Interviewer: The target is a DUF5655 domain-containing protein: MKNPGHLFLWARLAEIVRDGSAGLPVTVDEPGDLRIETGAGRPFASVRIQLHHVGVYLLPLYYYPYILPSSLESKKSGAATLRFTNEEDAMIGELGTLIERCLSTIGNY

The starting nanobody, numbered sequentially, is: QLQLVESGGGLVQAGGSMRLSCAASRNFKISEGGWHRQAPGKQRELVAKILLEFTYYADSVKGRFTISRDNTKNTVYLQMNSLKVEDTAVYYCAASTVYFNNRYWGQGTQVTVSS

The two are predicted to dock like this:
């Protein structure tokens, strides 16, 4: 684990992603690393501790960037990843909305 | 609406032990649970918190206090051993859910440690 000081932040983000994607296969679920695939075996989401942040990767965001709520735009890094650094960040709750939107896309690709 | 019900407080002699319990209403899944305390004239301070199997303790209570949870009962516990007069405070249960990032608080329970 690259930065154990982010463990509570990771756990909050991971619970949001896990609950929001219930019914999809979980391929990795360990402290600091959650990975979820579609039923067809394609990547869907991951929540991983990195050296200076926790990264939330969402493959649907790559294909459908317009699903990103404006409240989360400042968290985006690259095409498909959000970066979080503070467990008290008020925008963490907005991730649930984004996961719901991501789920609505998995039949399209 | 979330309801947190604390129990287990009271009067105890220094060196004694006490266990606090905090039960959440059955419609509420606790994500992070914790205990804070507030002594008279002081600000509320974090004592311990738990998320999954991971725990954190304030330095003043490490080795003496143990936080735990029972997910089947939706309950968080604080076992307090080797109590000191300076542990005297109102103890508040705190919890958050996966669906809401807000922290919810119990009503508080008085713990009084006499010498």
């Amino acid at each position: 684990m690259k930065n154990p000081g982010h463990l509570f932040l990771w756990a909050r983000l991971a619970e949001i992603v896990r609950d929001g994607s219930a019914g999809l296969p979980v391929t990795v679920d360990e402290p600091g690393d959650l990975r979820i695939e579609t039923g067809a075996g394609r990547p869907f989401a991951s929540v991983r501790i990195q050296l200076h942040h926790v990264g939330v990767y969402l493959l649907p965001l790559y294909y459908y960037p317009y699903i990103l709520p404006s409240s989360l735009e400042s968290k985006k890094s690259g095409a498909a990843t959000l970066r979080f650094t503070n467990e008290e960040d008020a925008m963490i709750g907005e991730l649930g909305t984004l996961i719901e939107r991501c789920l609505s896309t998995i039949g399209n690709y | 609406q979330l309801q947190l019900v604390e129990s287990g407080g009271g009067l105890v002699q220094a060196g004694g032990s006490m266990r606090l319990s905090c039960a959440a209403s059955r419609n509420f899944k606790i994500s992070e649970g914790g205990w804070h305390r507030q002594a008279p004239g002081k600000q509320r301070e974090l004592v311990a918190k738990i998320l999954l199997e991971f725990t954190y303790y304030a330095d003043s209570v490490k080795g003496r206090f143990t936080i735990s949870r029972d997910n089947t009962k939706n309950t968080v516990y604080l076992q307090m051993n080797s109590l000191k007069v300076e542990d005297t405070a109102v103890y508040y249960c705190a919890a958050s859910t996966v669906y809401f990032n807000n922290r919810y608080w119990g009503q508080g329970t008085q713990v009084t440690v006499s010498s």

Designer: All structures, and all verdicts on whether binding rises, falls or holds, are computed rather than measured.

Interviewer: Is the binder mutation Arg103Gln tolerated without loss of affinity?

Designer: No, predicted affinity drops. Arg103, in CDR3, forms a salt bridge with target Glu88, which neutral glutamine cannot reproduce. The variant has no reliable placement on the target, so blaming the lost charge is an inference.

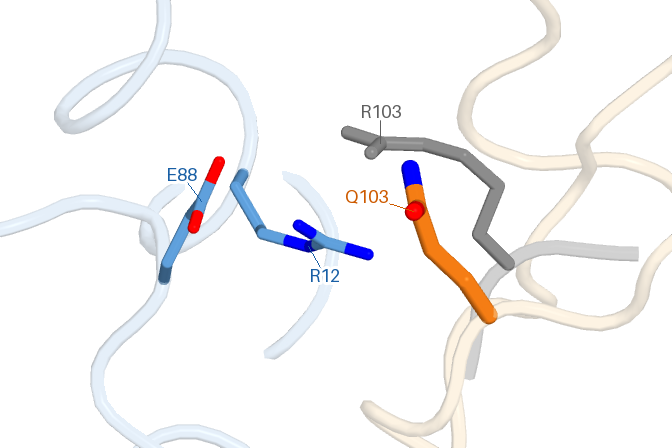
Arg103Gln, with the old side chain gray, the new one orange, and target Arg12 and Glu88 blue. Throughout, dashed lines are the polar contacts of just the one model drawn; the description keeps to bonds found in a majority of the models.

Interviewer: Does Ser31Tyr leave binding better or worse?

Designer: Worse, by prediction. Ser31 in CDR1 hydrogen-bonds to target Glu15. Where tyrosine would sit is uncertain, but its ring may be too bulky here.

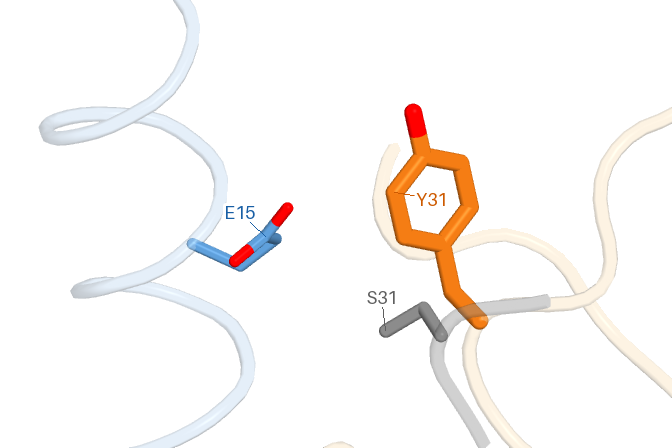
Ser31Tyr beside target Glu15.

Interviewer: Is Arg103Gly bad news for binding?

Designer: Yes, modelled binding suffers, and no clear pose emerges. Like glutamine, glycine gives up the salt bridge to target Glu88, suggesting that the positive charge matters.

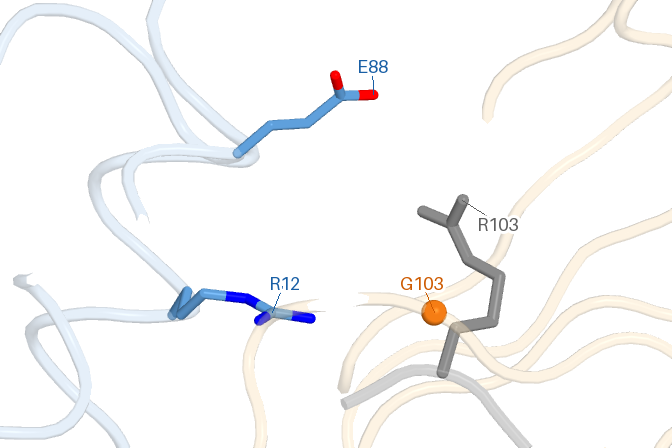
Arg103Gly with target Arg12 and Glu88.

Interviewer: Can the binder take Lys49Tyr without losing affinity?

Designer: No, computed affinity falls. Lys49 in CDR2 rests against target Phe8 and pairs with target Glu87. Tyrosine's placement is unresolved, but it lacks the charge for that pairing.

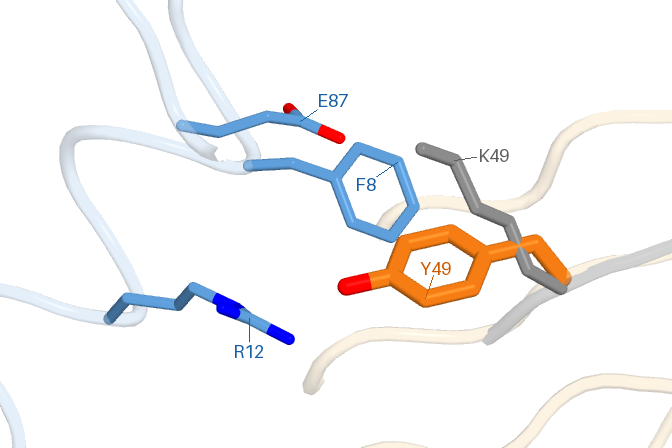
Lys49Tyr laid onto the earlier design's pose, with target Phe8, Arg12 and Glu87.

Interviewer: Tell me whether Asn101Ser makes binding better or worse.

Designer: Neither; predicted binding is about equal, so the starting design remains the current lead. Asn101 in CDR3 hydrogen-bonds to the target's Arg12 and Asp89 backbone. The serine variant cannot be placed with confidence, so contacts don't explain the tolerance.

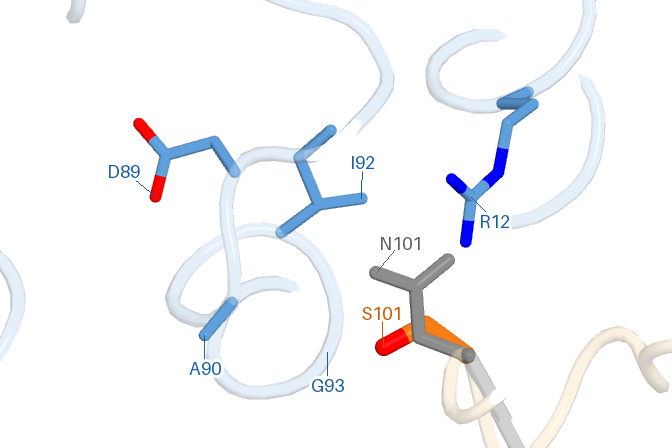
Asn101Ser with target Arg12, Asp89, Ala90, Ile92 and Gly93.

Interviewer: Frankly, is Leu52Arg bad news?

Designer: No, good news: predicted binding rises, and this becomes the current lead. Leu52 in CDR2 only grazes target Ala11, while arginine sits near target Arg18. Like charges normally repel, so the contacts leave this gain unexplained.

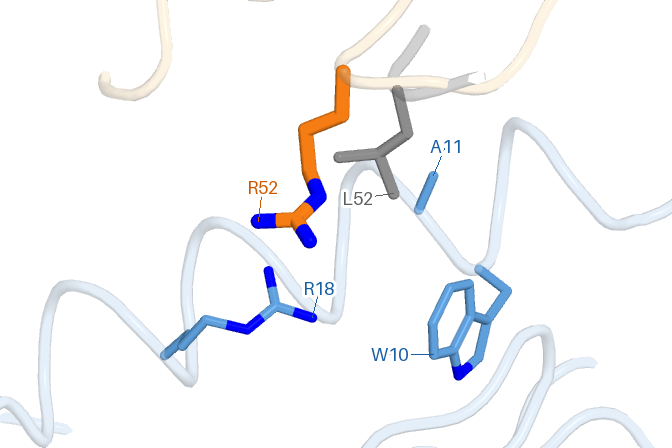
Leu52Arg with target Trp10, Ala11 and Arg18.

Interviewer: Is Leu51Phe tolerated?

Designer: No, predicted affinity falls sharply. Leu51 in CDR2 nestles against target Phe8, Ala11 and Arg12. The variant finds no convincing pose, perhaps because a rigid ring cannot fit that space.

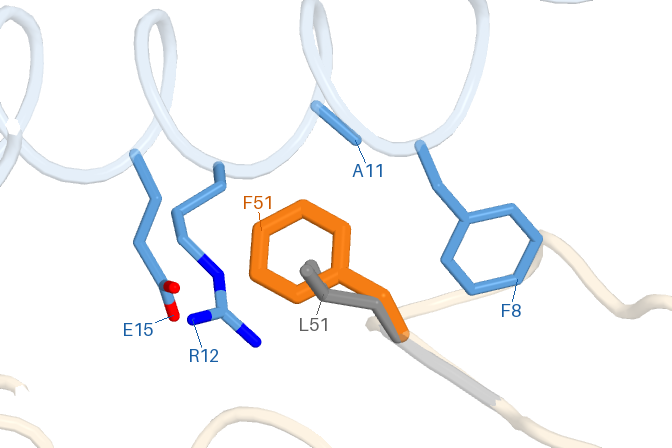
Leu51Phe laid onto the earlier design's pose, with target Phe8, Ala11, Arg12 and Glu15.

Interviewer: Is Ile50Val better or worse than the current lead?

Designer: Neither; computed binding looks similar, and Ile50 stays. Either side chain at this CDR2 position merely brushes target Phe8, so trimming a carbon probably changes little.

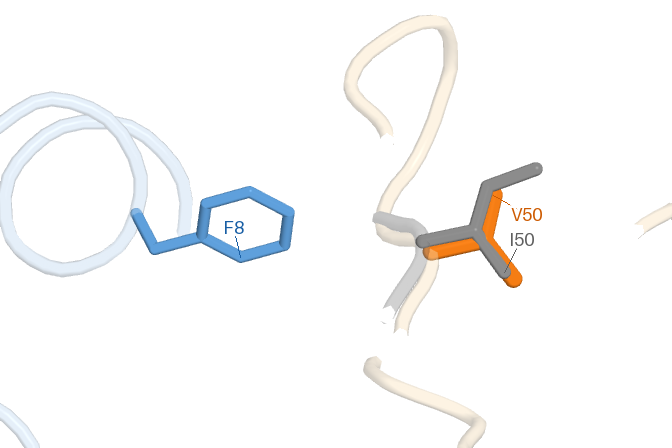
Ile50Val beside target Phe8.

Interviewer: Does Phe54Leu spell trouble for binding?

Designer: No, the prediction is neutral, and Phe54 stays. This CDR2 ring lies against target Leu7, Phe8, Trp10, Ala11 and Pro31. Leucine keeps only the Leu7 and Phe8 contacts, so a smaller hydrophobic footprint apparently suffices.

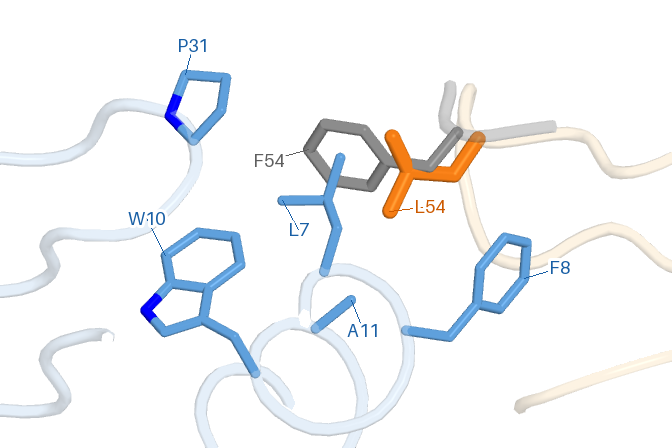
Phe54Leu with target Leu7, Phe8, Trp10, Ala11 and Pro31.

Interviewer: Does affinity survive Lys49Val?

Designer: No, the predicted loss is large, and the pose is uncertain. Short, uncharged valine cannot replace lysine's salt bridge to target Glu87 and may not reach target Phe8. Together with tyrosine, it suggests a need for both length and charge.

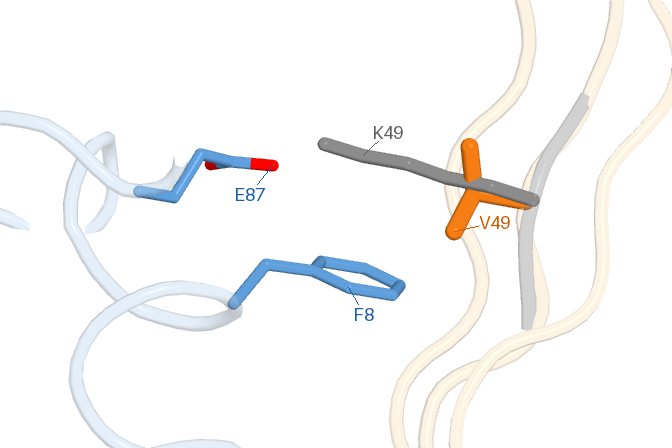
Lys49Val laid onto the earlier design's pose, with target Phe8 and Glu87.

Interviewer: Tell me whether Leu51Lys binds better or worse.

Designer: Worse, in the model. Lysine retains leucine's contacts with target Phe8, Ala11 and Arg12 and adds a salt bridge to target Glu15. Partly burying a charge may cost more than that bridge returns.

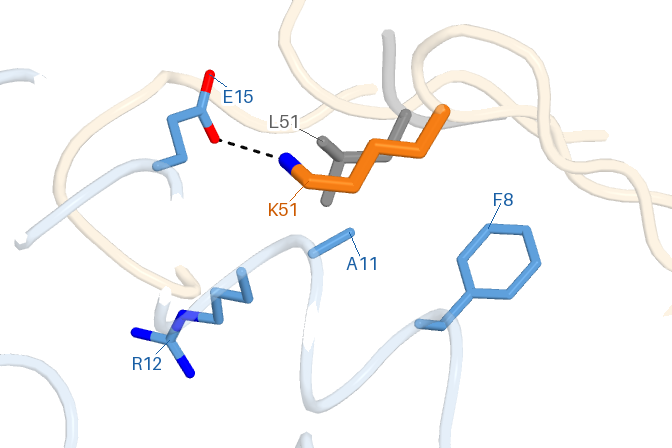
Leu51Lys with target Phe8, Ala11, Arg12 and Glu15.

Interviewer: Is Leu51Tyr bad news?

Designer: Yes, expected binding suffers badly. Leucine's fit against target Phe8, Ala11 and Arg12 gives way to an unresolved pose. As with phenylalanine, the ring is probably too large.

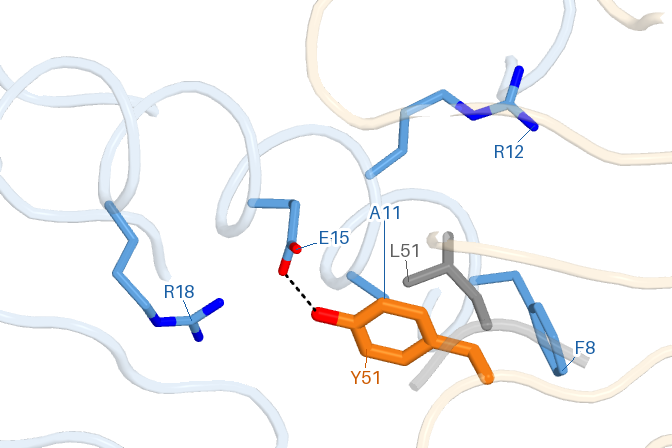
Leu51Tyr with target Phe8, Ala11, Arg12, Glu15 and Arg18.

Interviewer: Is Arg52Tyr tolerated without loss of affinity?

Designer: Yes, predicted affinity is about unchanged, so Arg52 stays. Where arginine puts a like charge near target Arg18, tyrosine hydrogen-bonds to that residue and leans on both it and target Glu15. Elsewhere, binder Tyr99 gains contact with target Ile16 and Gly96, but target Arg12 loses its hydrogen bond with binder Asn101 and now has the binder's positive Lys49 nearby. The gains and losses may cancel.

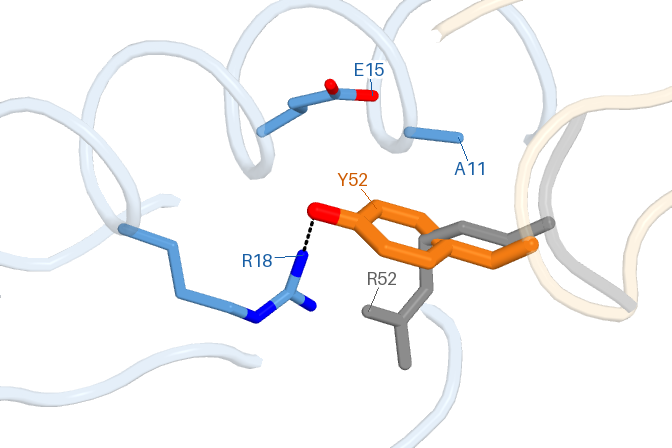
Arg52Tyr with target Ala11, Glu15 and Arg18.

Interviewer: Does Ser31Asp leave binding better or worse than the current lead?

Designer: Better, by prediction, and it is carried forward alongside Leu52Arg. Locally it looks unfavorable, trading a hydrogen bond to target Glu15 for a like charge beside it. However, binder Arg52 now forms a salt bridge with that glutamate, and binder Val98 and Tyr99 gain contact with target Arg12 and Ile16, respectively. These shifts may explain the gain, although binder Asn101 loses its hydrogen bond to target Arg12.

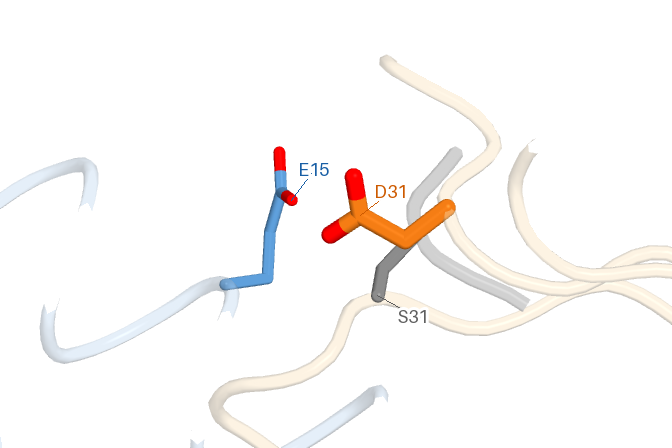
Ser31Asp beside target Glu15.

Interviewer: Honestly, is Tyr99Phe bad news?

Designer: Yes, computed binding drops steeply. Tyr99 in CDR3 sits against target Ile16 and Gly93, whereas phenylalanine holds no consistent contact. Target Arg12 also loses contacts with binder Thr97 and Val98, and ends up near the binder's positive Lys49 and Arg103. Only a hydroxyl is removed, so that group may help position the loop.

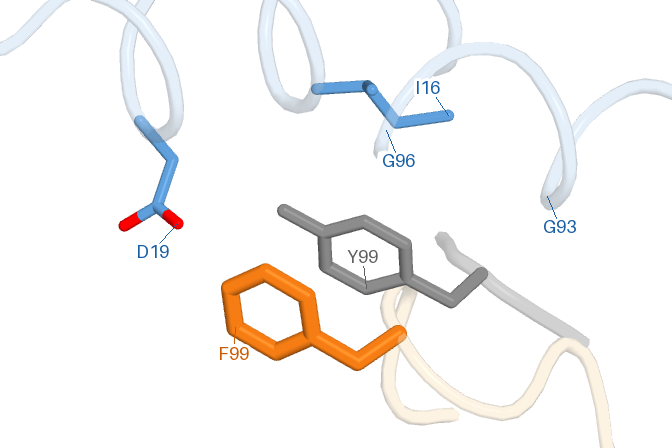
Tyr99Phe with target Ile16, Asp19, Gly93 and Gly96.

Interviewer: Is Lys49Arg tolerated?

Designer: Yes, predicted affinity even improves, and the mutation joins the current lead. Arginine preserves the contact with target Phe8 and the salt bridge to target Glu87; its broad, flat charged group may serve both better. Meanwhile, target Arg12 regains its hydrogen bond with binder Asn101 and loses one with the backbone of binder Thr97.

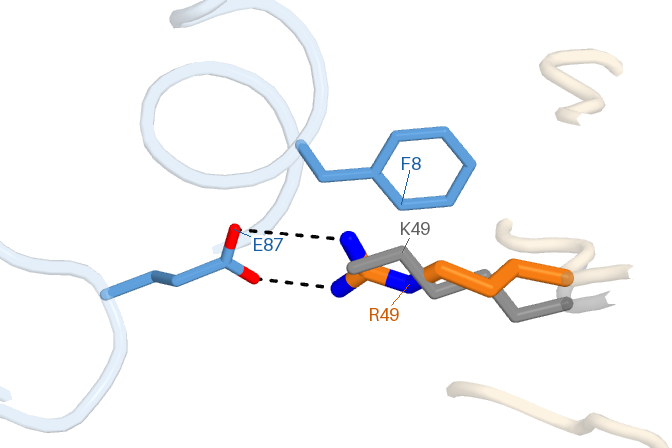
Lys49Arg with target Phe8 and Glu87.

Interviewer: Which design ranks highest overall?

Designer: Ser31Asp+Lys49Arg+Leu52Arg, which has a confidently modelled interface and is predicted to bind far better than the start: QLQLVESGGGLVQAGGSMRLSCAASRNFKIDEGGWHRQAPGKQRELVARILREFTYYADSVKGRFTISRDNTKNTVYLQMNSLKVEDTAVYYCAASTVYFNNRYWGQGTQVTVSS

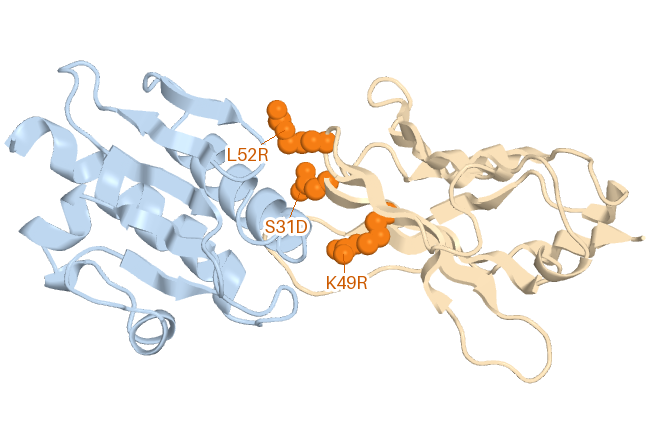
The whole final complex, with the target pale blue, the binder pale orange and side chains that differ from the start as orange spheres.

Interviewer: What does this target want from a binder?

Designer: The predictions favor hydrophobic contact along the target's helical stretch from Leu7 to Ile16, with positive partners for its acidic loop. That means binder Arg49 spanning target Phe8 and Glu87, and binder Arg103 pairing with target Glu88. Against the helix, they favor the binder's medium-sized, nonpolar Leu51, with Val98 and a hydrophobic residue at 54 also making contact. Binder position 99 does better with tyrosine, which in the final model touches target Ile16 and hydrogen-bonds to target Asp19.

Near target Glu15 and Arg18, the predictions prefer aspartate at binder position 31 and arginine or tyrosine at 52, so a nearby like charge need not rule out a residue. Binder positions 50 and 101 tolerate the smaller side chains tried. The predictions argue against uncharged replacements at 49 or 103, aromatic rings or lysine at 51, tyrosine at 31, and removing the hydroxyl at 99.